Target (a cupin type-2 domain-containing protein from Bacteria): MDKYLITREEIDTLTGISKTHFLNDNAKRSNKSLGDLTGLTGFGFHIIEVEPGRESSEFHKHYHEDECVYVLEGEATAKIGAHSYSIKAGDFIGYRAGGQAHSIENTGDTTLKCIVVGQRLDHDVGDYPNLQKRIYRQQGLPWNLVDIAAISEPKAGKKV
Starting binder (a nanobody, numbered sequentially along the chain shown): QVQLQESGGGLVQAGGSLRLSCAASGTDFDILIDGWYRQAPGKEREFVAAIILGTLPEYADSVKGRFTISRDNAKNTVYLQMNSLKPEDTAVYYCAVLAYTEGGRGALEYWGQGTQVTVSS

The predicted pose of the binder on its target:
């Protein structure tokens, strides 16, 4: 199928795919991957819905991939680093690569609806600071999730 | 991985009906789009119908009003009901899906082996 355009009316009829984050049982959201439905490969483009009391993701940062969020409907609390911000329809958040860790909790009383865009590079590293875990993603390899405390930092070569 | 098995093809007279089935099997996959395509001898493969996330159907102009795509989520099976068949509908019909599977972030295409539909005058 050679589909470029998905109209607003068509998007509204779709049932999103519900996912729970593998590190956070409260991070539960519905996803409509408009990027994948139209054959985009360089980045993900999702319409997400998050019910009251739920989170969009586990608190995390990316070292190489940019991510951003645009709020379509509802209100929520965005945690960015050590700060919390009230966000509402019309607000934009740019999560630059190497920036502070972030997450969104729907602290409102209606469904939070957002556009989420994220790069899809061949390689990325992410941290989950509240869990002290690191994830390594390399195209062609399984995702590797490790405890940060278990990581060693060898030097190249040793003197003989 | 997703494996697809088509069935329901055969020989039918013009004006008749057939229902094609495509069963999807495998582990840990989510289907985004179910599709039907066809290829007549000496022609390029062409789009016939698709159903997006099990709810939004799309049809080629040549089959609108005659063909209906539907999905049974419990059986992981997509159907193509073909009514008012014409000799021009003669082709090998392929099902295809766009699906998420383990080991990646993007969706991949998976194809069936095809089933022959022959419409005689």
């Amino acid at each position: 199928m050679d589909k470029y355009l998905i109209t607003r009316e068509e998007i509204d009829t779709l049932t999103g795919i519900s996912k729970t984050h593998f590190l956070n049982d409260n991070a539960k959201r519905s996803n409509k991957s408009l990027g994948d439905l139209t054959g985009l490969t360089g980045f993900g483009f999702h319409i997400i819905e998050v019910e009251p009391g739920r989170e969009s993701s586990e608190f995390h940062k990316h070292y190489h991939e940019d991510e951003c969020v645009y709020v379509l409907e509802g209100e929520a609390t965005a945690k960015i680093g050590a700060h919390s911000y009230s966000i509402k329809a019309g607000d934009f958040i740019g999560y630059r690569a190497g920036g502070q860790a972030h997450s969104i909790e729907n602290t409102g009383d209606t469904t939070l609806k957002c556009i989420v865009v994220g790069q899809r590079l061949d390689h990325d590293v992410g941290d989950y600071p509240n869990l002290q875990k690191r994830i390594y993603r390399q195209q062609g390899l399984p995702w590797n999730l490790v405890d940060i405390a278990a990581i060693s930092e060898p030097k190249a070569g040793k003197k003989v | 991985q997703v494996q697809l098995q088509e069935s329901g093809g055969g020989l039918v007279q013009a004006g008749g009906s057939l229902r094609l089935s495509c069963a999807a099997s495998g582990t840990d996959f989510d289907i985004l789009i179910d599709g039907w395509y066809r290829q007549a001898p000496g022609k390029e493969r062409e789009f016939v119908a698709a159903i997006i996330l099990g709810t939004l159907p799309e049809y080629a102009d040549s089959v609108k009003g005659r063909f209906t795509i539907s999905r049974d989520n419990a059986k992981n099976t997509v159907y193509l009901q073909m009514n008012s068949l014409k000799p021009e509908d003669t082709a090998v019909y392929y099902c295809a899906v766009l699906a998420y599977t383990e080991g990646g972030r993007g969706a991949l295409e998976y194809w069936g082996q095809g089933t022959q539909v022959t419409v005689s005058s």

The target site joins several short stretches. Met1 and Lys3 lie in a loop at the start of the chain, Glu10 and Thr13 in a helix, and Leu14 in the loop after it. Ile17, Lys19 and Ser33 sit in strands, and Asp36 and Leu37 in another helix. Further off are Glu65, Arg120, Arg137 and Trp143. The site is thus a greasy patch (Met1, Leu14, Ile17, Leu37) ringed by charges.

In the starting model, the binder's CDR1 and CDR2 cover the greasy patch, while CDR3 reaches toward Asp36 and the more distant charges. Framework residues Tyr37 and Phe47 rest on Met1.

Structures and binding effects here are all computed from models, and no experiment has tested them. Each step changes the best design so far, called the baseline.

## Step 1: D30Y + L98K

Problem: In CDR1, the binder's Asp30 packs against the target's Ile17 and forms a salt bridge with Lys19. In CDR3, Leu98 only grazes Asp36. What happens when Asp30 becomes tyrosine and Leu98 becomes lysine?

Solution: The pair is predicted to impair binding, so the baseline stands. Tyr30 still packs on Ile17 but has no salt bridge with Lys19. Lys98 gains a hydrogen bond to the backbone of Asp36, while the binder's Thr55 loses its bond to the backbone of Thr13. The likely cost is the lost charge pairing at Lys19, though the two mutations are not separated.

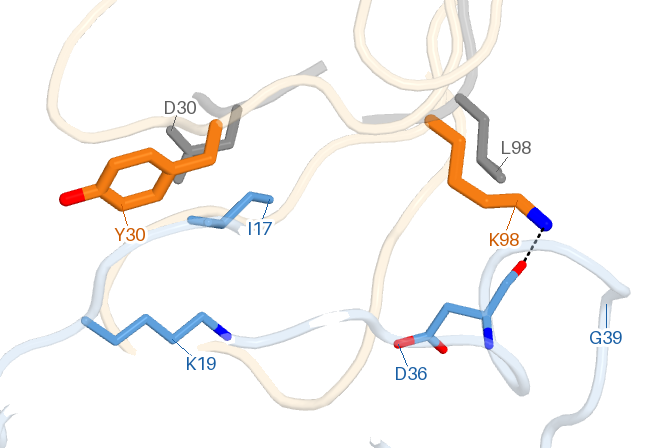
D30Y + L98K beside the target's Ile17, Lys19 and Asp36, with old side chains in gray, new ones in orange and target residues in blue. Each close-up shows one of several predicted models, with close polar atoms joined by dashes; the text follows the consensus of the predictions, so the two can differ.

## Step 2: L32F + L98M

Problem: The binder's Leu32, in CDR1, packs on the target's Ile17, and Leu98 again lies at the edge of Asp36. Both stay hydrophobic here, as phenylalanine and methionine. Does the interface accept them?

Solution: This step is predicted to diminish binding greatly, and the baseline is kept. The model finds no trustworthy placement for the binder, so no new contacts can be read. Phenylalanine is bulkier than leucine and may not fit beside Ile17, but Met98 could share the blame.

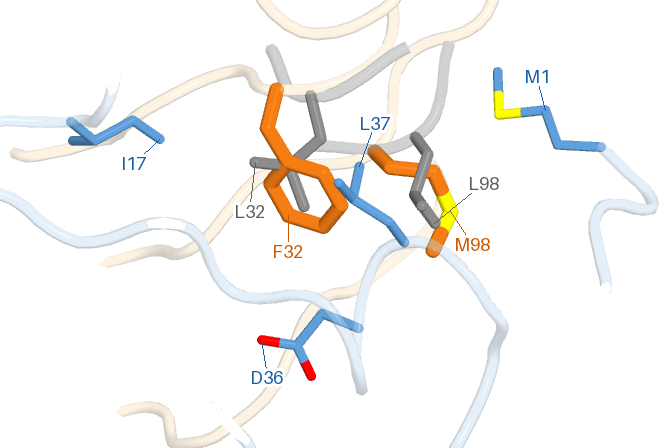
L32F + L98M near the target's Met1, Ile17, Asp36 and Leu37.

## Step 3: L32F + G106H

Problem: L32F returns with a different partner. Leu32 packs on the target's Ile17, while Gly106, in CDR3, lightly touches Asp36 and Arg120. What does histidine at 106 do alongside Phe32?

Solution: Binding is again predicted to be strongly impaired, and the baseline does not move. The binder's position is too uncertain to interpret contacts. L32F is common to both failures, which fits the idea that the larger ring is poorly accommodated, yet neither step tests it alone.

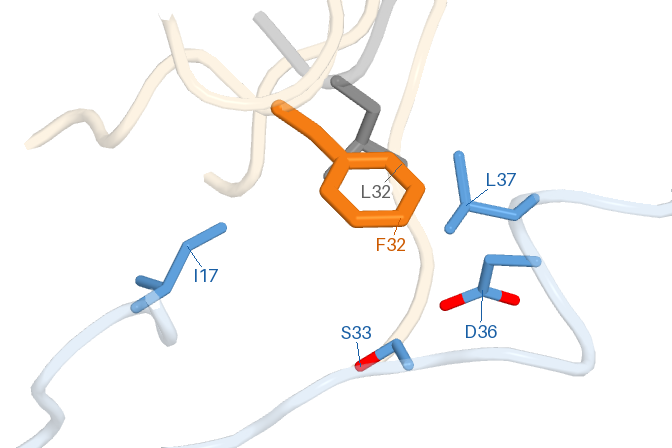
L32F near the target's Ile17, Ser33, Asp36 and Leu37.

## Step 4: I52E + T55S

Problem: In CDR2, the binder's Ile52 packs on the target's Met1, Lys3, Leu14 and Leu37. Thr55 makes a hydrogen bond to the backbone of Thr13. What follows from glutamate at 52 and serine at 55?

Solution: The two together are predicted to diminish binding by a large margin, so the baseline remains. No reliable pose emerges. Serine keeps the hydroxyl group of threonine, whereas glutamate puts a charge among greasy neighbors, so I52E is the likelier culprit.

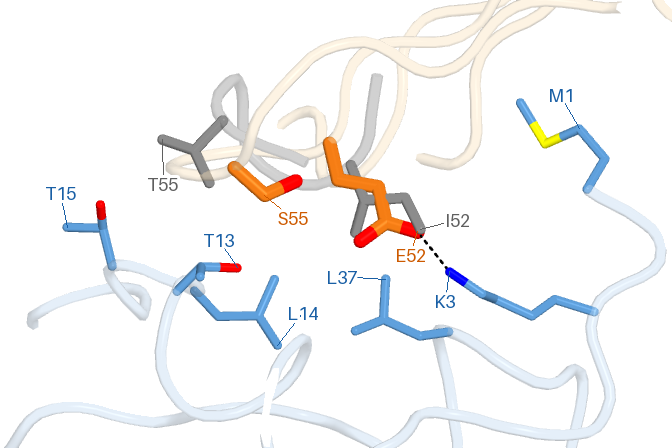
I52E + T55S near the target's Met1, Lys3, Thr13, Leu14 and Leu37.

## Step 5: L53F + E58P

Problem: The binder's Leu53 packs on the target's Leu14 and Ile17. Glu58 packs on Met1 and pairs with Lys3, though it also sits near the like-charged Glu10. Both are in CDR2. Can phenylalanine and proline replace them?

Solution: The change is predicted to impair binding severely, and the baseline is unchanged. The modeled binder has no dependable position. Proline restricts the backbone and may disturb CDR2, but the bulkier Phe53 is an equally open explanation.

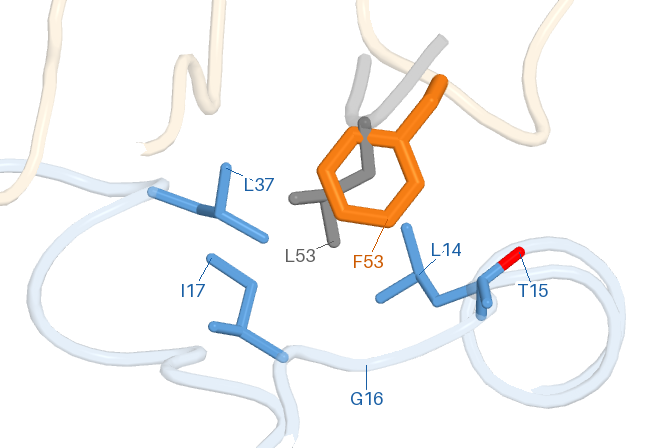
L53F near the target's Leu14, Ile17 and Leu37.

## Step 6: I52E + L56M

Problem: I52E reappears, this time with a mutation at Leu56, a CDR2 residue that packs on the target's Glu10 and Leu14. Ile52 still covers Met1, Lys3, Leu14 and Leu37. How does the pair fare with methionine at 56?

Solution: A large loss of binding is predicted, so the baseline carries on. Once more the model cannot place the binder with confidence. Methionine is still hydrophobic, so the buried charge of Glu52 again looks the more likely problem, without being proven so.

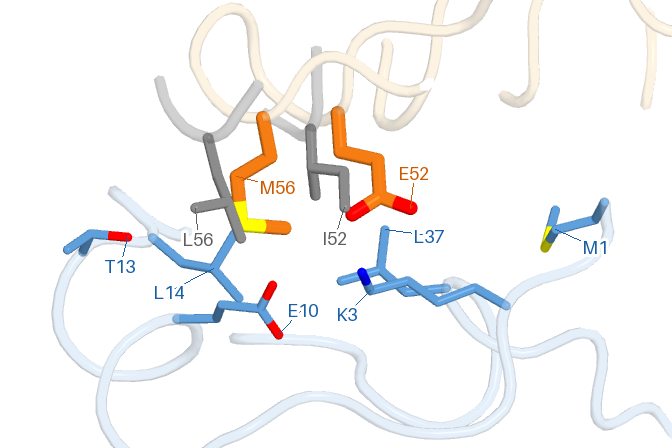
I52E + L56M near the target's Met1, Lys3, Glu10, Leu14 and Leu37.

## Step 7: T55S + Y100T

Problem: The binder's Thr55 bonds to the backbone of the target's Thr13. In CDR3, Tyr100 packs on Ile17 and Asp36 and hydrogen-bonds to Ser33 and Asp36. What if these become serine and threonine?

Solution: Predicted binding stays about level, and the baseline is retained. Ser55 keeps the bond to the backbone of Thr13. Thr100 merely brushes Asp36, and the binder's Arg105 no longer packs on Trp143. Tyr100 therefore seems to contribute less than its many contacts suggest.

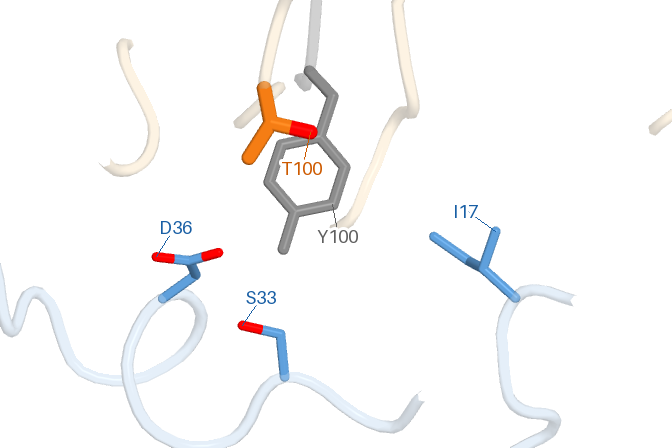
Y100T near the target's Ile17, Ser33 and Asp36.

## Step 8: T55Y + R105M

Problem: Thr55 of the binder holds the backbone of the target's Thr13. Arg105, in CDR3, forms a salt bridge with Glu65 and packs on Arg120, Arg137 and Trp143, despite sharing its charge with the two arginines. What do tyrosine at 55 and methionine at 105 do?

Solution: Together they are predicted to diminish binding strongly, leaving the baseline in place. No pose is firm enough to describe. Methionine cannot pair with Glu65, which may matter, but tyrosine is also much larger than threonine.

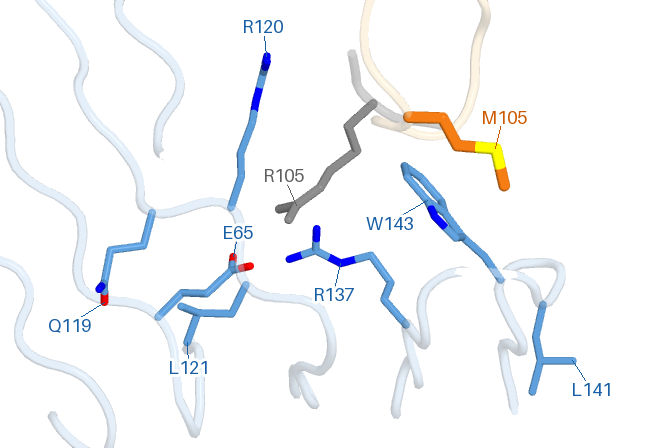
R105M, laid onto the earlier design's pose, near the target's Glu65, Arg120, Arg137 and Trp143.

## Step 9: A50I + E58W

Problem: In CDR2, the binder's Ala50 just reaches the target's Met1. Glu58 packs on Met1 and bridges to Lys3, with Glu10 close by. Now Ala50 becomes isoleucine and Glu58 becomes tryptophan. Which way does binding go?

Solution: Hardly any shift is predicted, so the baseline is kept. Ile50 makes slight contact with Lys3, and Trp58 packs on Lys3 without a salt bridge. Thr55 also loses its bond to the backbone of Thr13. The broad tryptophan ring may make up for the lost charge pair.

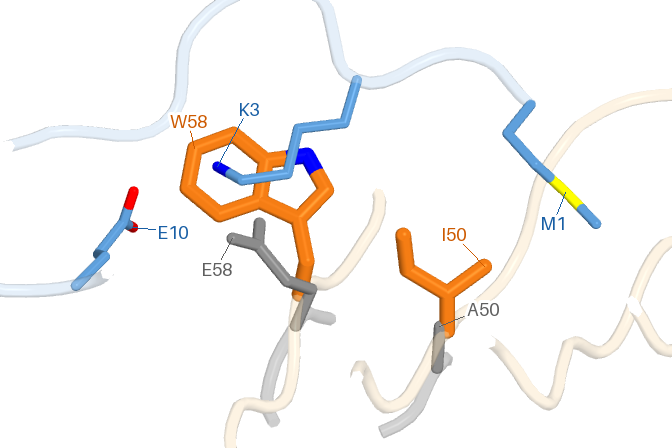
A50I + E58W near the target's Met1, Lys3 and Glu10.

## Step 10: I33F + T55H

Problem: The binder's Ile33, in CDR1, packs on the target's Met1 and Leu37, and Thr55 bonds to the backbone of Thr13. Phenylalanine goes in at 33 and histidine at 55. Is there room?

Solution: The model predicts a large drop in binding, and the baseline holds. The binder's placement is unreliable, so the contacts cannot settle the cause. Both new side chains are bulkier than the old ones, and crowding is a reasonable guess.

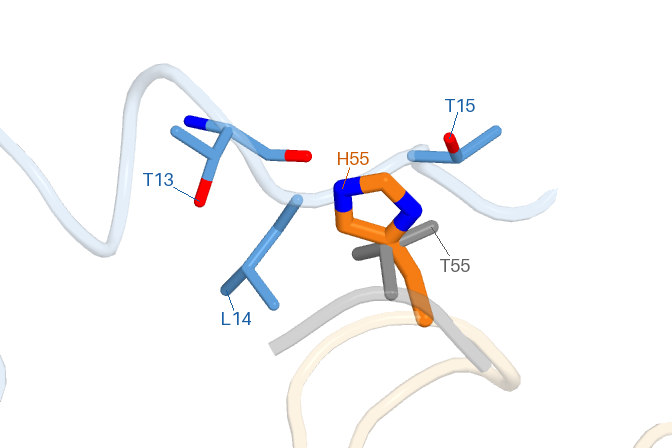
T55H near the target's Thr13, Leu14 and Thr15.

## Step 11: D30G + L53I

Problem: Asp30 of the binder pairs with the target's Lys19 and packs on Ile17. Leu53 packs on Leu14 and Ile17. What is the effect of removing the first side chain with glycine and reshaping the second as isoleucine?

Solution: The mutations are predicted to impair binding greatly, so the baseline persists. There is no credible pose to examine. Glycine cannot pair with Lys19, which agrees with the loss seen for D30Y, but L53I may also contribute.

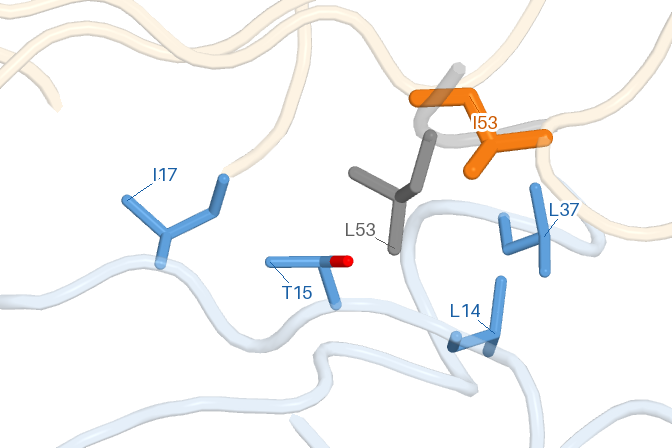
L53I near the target's Leu14, Ile17 and Leu37.

## Step 12: L53S + L56T

Problem: The binder's Leu53 packs on the target's Leu14 and Ile17, and Leu56 packs on Glu10 and Leu14. Both become small and polar, as serine and threonine. How much does this part of CDR2 depend on grease?

Solution: The double mutation is predicted to impair binding, and the baseline stays. Ser53 only skims Leu14 and Thr15, and Thr56 only skims Thr13. The binder's Ile52 loses its packing on Leu14 and Leu37, and Thr55 loses its backbone bond, although Ala107 now packs on Asp36. Reduced hydrophobic contact is the probable reason.

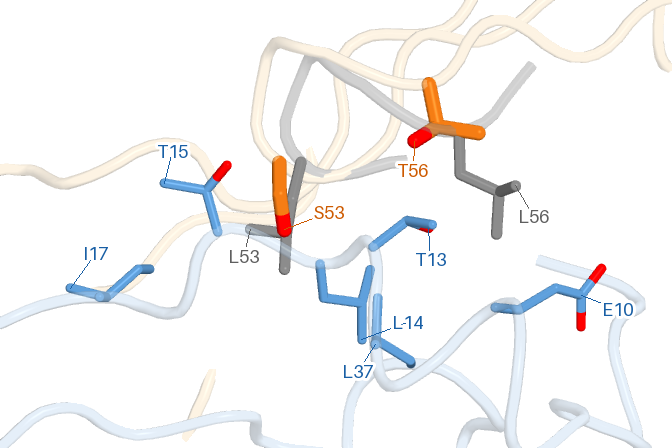
L53S + L56T near the target's Glu10, Thr13, Leu14, Ile17 and Leu37.

## Step 13: L53G + G106N

Problem: Leu53 of the binder covers the target's Leu14 and Ile17, while Gly106 lies lightly against Asp36 and Arg120. One position loses its side chain and the other gains one, asparagine. What results?

Solution: Binding is predicted to diminish sharply, so the baseline is not replaced. The pose is too doubtful to read. Glycine at 53 cannot supply leucine's greasy contact, which is a plausible cause, but G106N is not ruled out.

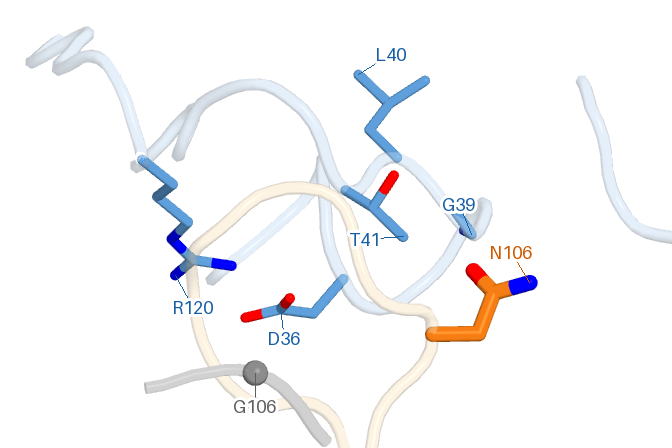
G106N, laid onto the earlier design's pose, near the target's Asp36 and Arg120.

## Step 14: Y100E + G104Y

Problem: The binder's Tyr100 packs on the target's Ile17 and Asp36 and hydrogen-bonds to Ser33 and Asp36. Gly104, also in CDR3, has no lasting contact. What happens with glutamate at 100 and tyrosine at 104?

Solution: This pair is predicted to improve binding and becomes the new baseline. Glu100 forms a salt bridge with Lys19, although it sits near the like-charged Asp36. Tyr104 lightly meets Leu141, Pro142 and Trp143. The binder's Gly103 gains a backbone-to-backbone hydrogen bond with Trp143, while Arg105 stops packing there. The new charge pairing probably helps, but the share owed to each mutation is unknown.

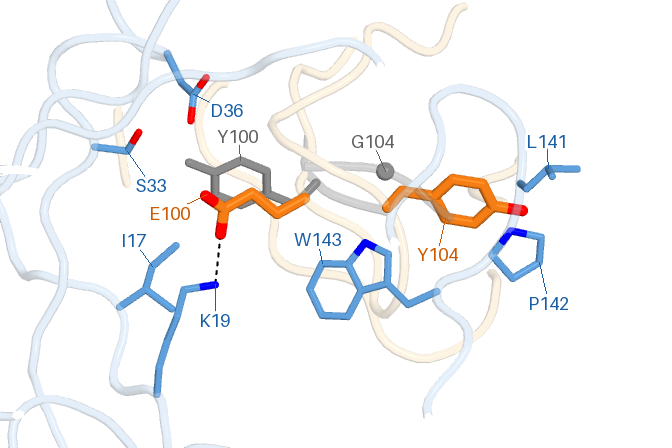
Y100E + G104Y near the target's Lys19, Asp36, Leu141, Pro142 and Trp143.

## Step 15: L56F + G106E

Problem: In the updated baseline, the binder's Leu56 still packs on the target's Glu10 and Leu14, and Gly106 still grazes Asp36 and Arg120. Phenylalanine replaces the leucine and glutamate the glycine. Does more side chain mean more binding?

Solution: A strong loss of binding is predicted, and the step 14 design remains the baseline. Phe56 packs on Glu10, Thr13 and Leu14, one residue more than before, while Glu106 barely meets Arg120. These contacts do not explain the size of the loss.

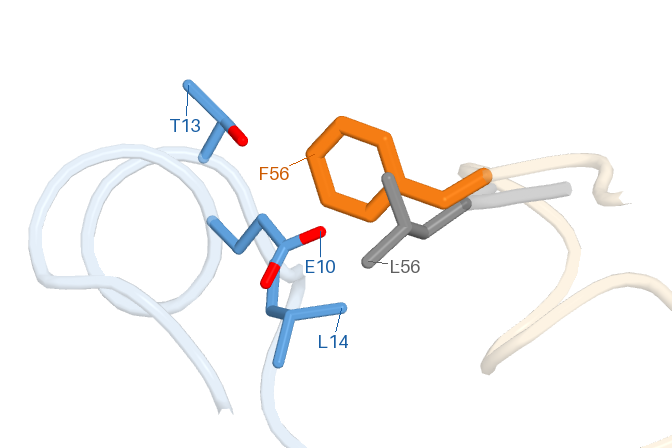
L56F near the target's Glu10, Thr13 and Leu14.

## Step 16: T101I + A107P

Problem: Two CDR3 residues change. The binder's Thr101 has no steady contact with the target, and Ala107 packs on Asp36. What do isoleucine at 101 and proline at 107 bring?

Solution: The combination is predicted to boost binding, and it is carried forward as the baseline. Ile101 still touches nothing steadily, and Pro107 packs on Asp36 as alanine did. Leu53 additionally packs on Leu37. The contacts explain little of the gain; proline's stiffness may steady the loop, but that is only a possibility.

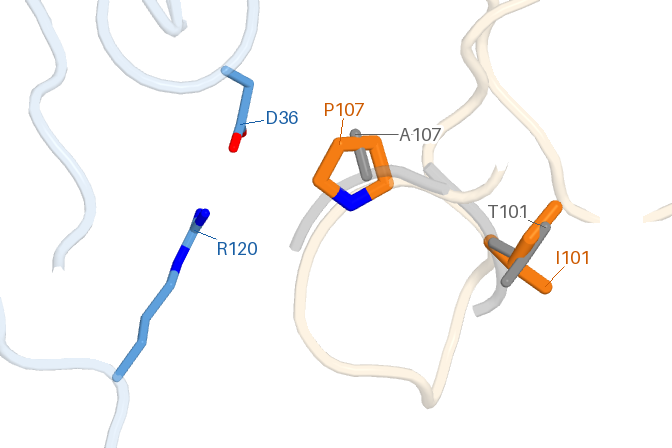
T101I + A107P near the target's Asp36 and Arg120.

## Step 17: I52W + L56K

Problem: The binder's Ile52 packs on the target's Met1, Lys3, Leu14 and Leu37, and Leu56 on Glu10 and Leu14. Tryptophan and lysine take their places. Can a large ring and a positive charge do the same work?

Solution: They are predicted to impair binding severely, so the step 16 design stays the baseline. Trp52 packs on Met1, Lys3 and Ile6 but misses Leu14 and Leu37. Lys56 finds no steady contact, and Glu58 loses its packing on Met1 and Lys3. Weaker cover over the greasy patch is the likely reason.

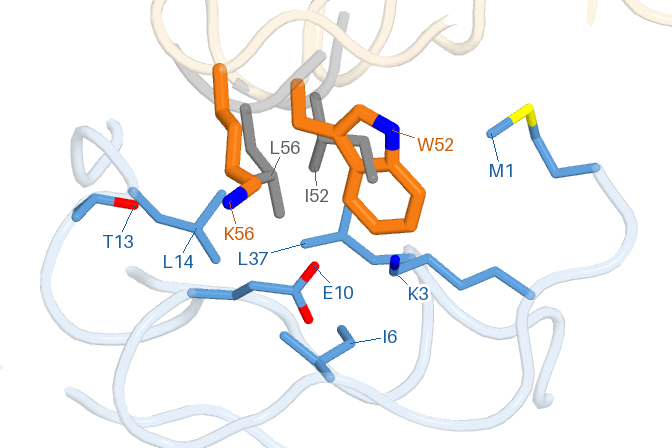
I52W + L56K near the target's Met1, Lys3, Ile6, Glu10, Leu14 and Leu37.

## The final design

The best design overall is the one from step 16, which carries Y100E, G104Y, T101I and A107P. Its binding is predicted to be far better than that of the starting binder.

Final binder: QVQLQESGGGLVQAGGSLRLSCAASGTDFDILIDGWYRQAPGKEREFVAAIILGTLPEYADSVKGRFTISRDNAKNTVYLQMNSLKPEDTAVYYCAVLAEIEGYRGPLEYWGQGTQVTVSS

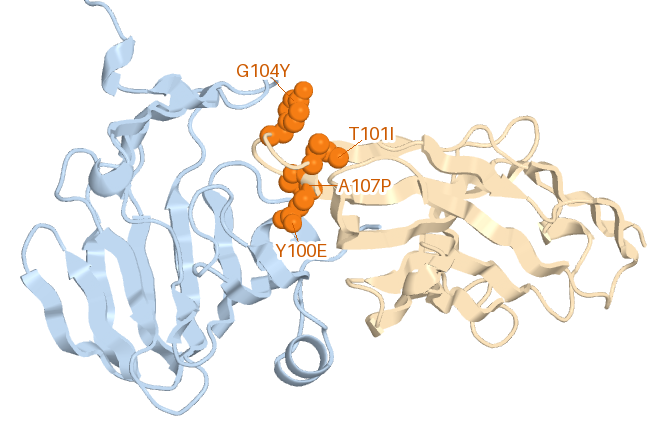
The whole final complex, with the target in pale blue, the binder in pale orange and the side chains that differ from the start as orange spheres.

## What this target wants from a binder

The predictions favor a snug hydrophobic surface over the target's Met1, Leu14, Ile17 and Leu37. The binder's Leu32, Ile33, Ile52, Leu53 and Leu56 supply it, and every replacement tried at these positions came with a predicted loss. Medium-sized aliphatic side chains look safest. Charge at 52, polar groups at 53 and 56, and extra bulk across the patch are best avoided, though each was tested only alongside another mutation.

Around that patch, charge should be matched. An acid at 30 suits Lys19, and Glu100 can pair with it too. Arg105 pairs with Glu65, and its only replacement, made together with T55Y, fared badly. Glu58 pairs with Lys3, but tryptophan there was tolerated beside A50I, so that charge seems replaceable.

At 55, a small hydroxyl residue is favored: serine kept threonine's bond to Thr13, while the steps with tyrosine or histidine did poorly. Gly106 is best left alone, since all three steps that changed it brought large predicted losses, each with a second mutation present.

CDR3 offers the most room for gains. Tyr104 reaches Leu141 and Pro142 in the final model, and Pro107 rests on Asp36. Because the gains came in pairs, the predictions support Y100E with G104Y, and T101I with A107P, more firmly than any one of the four alone.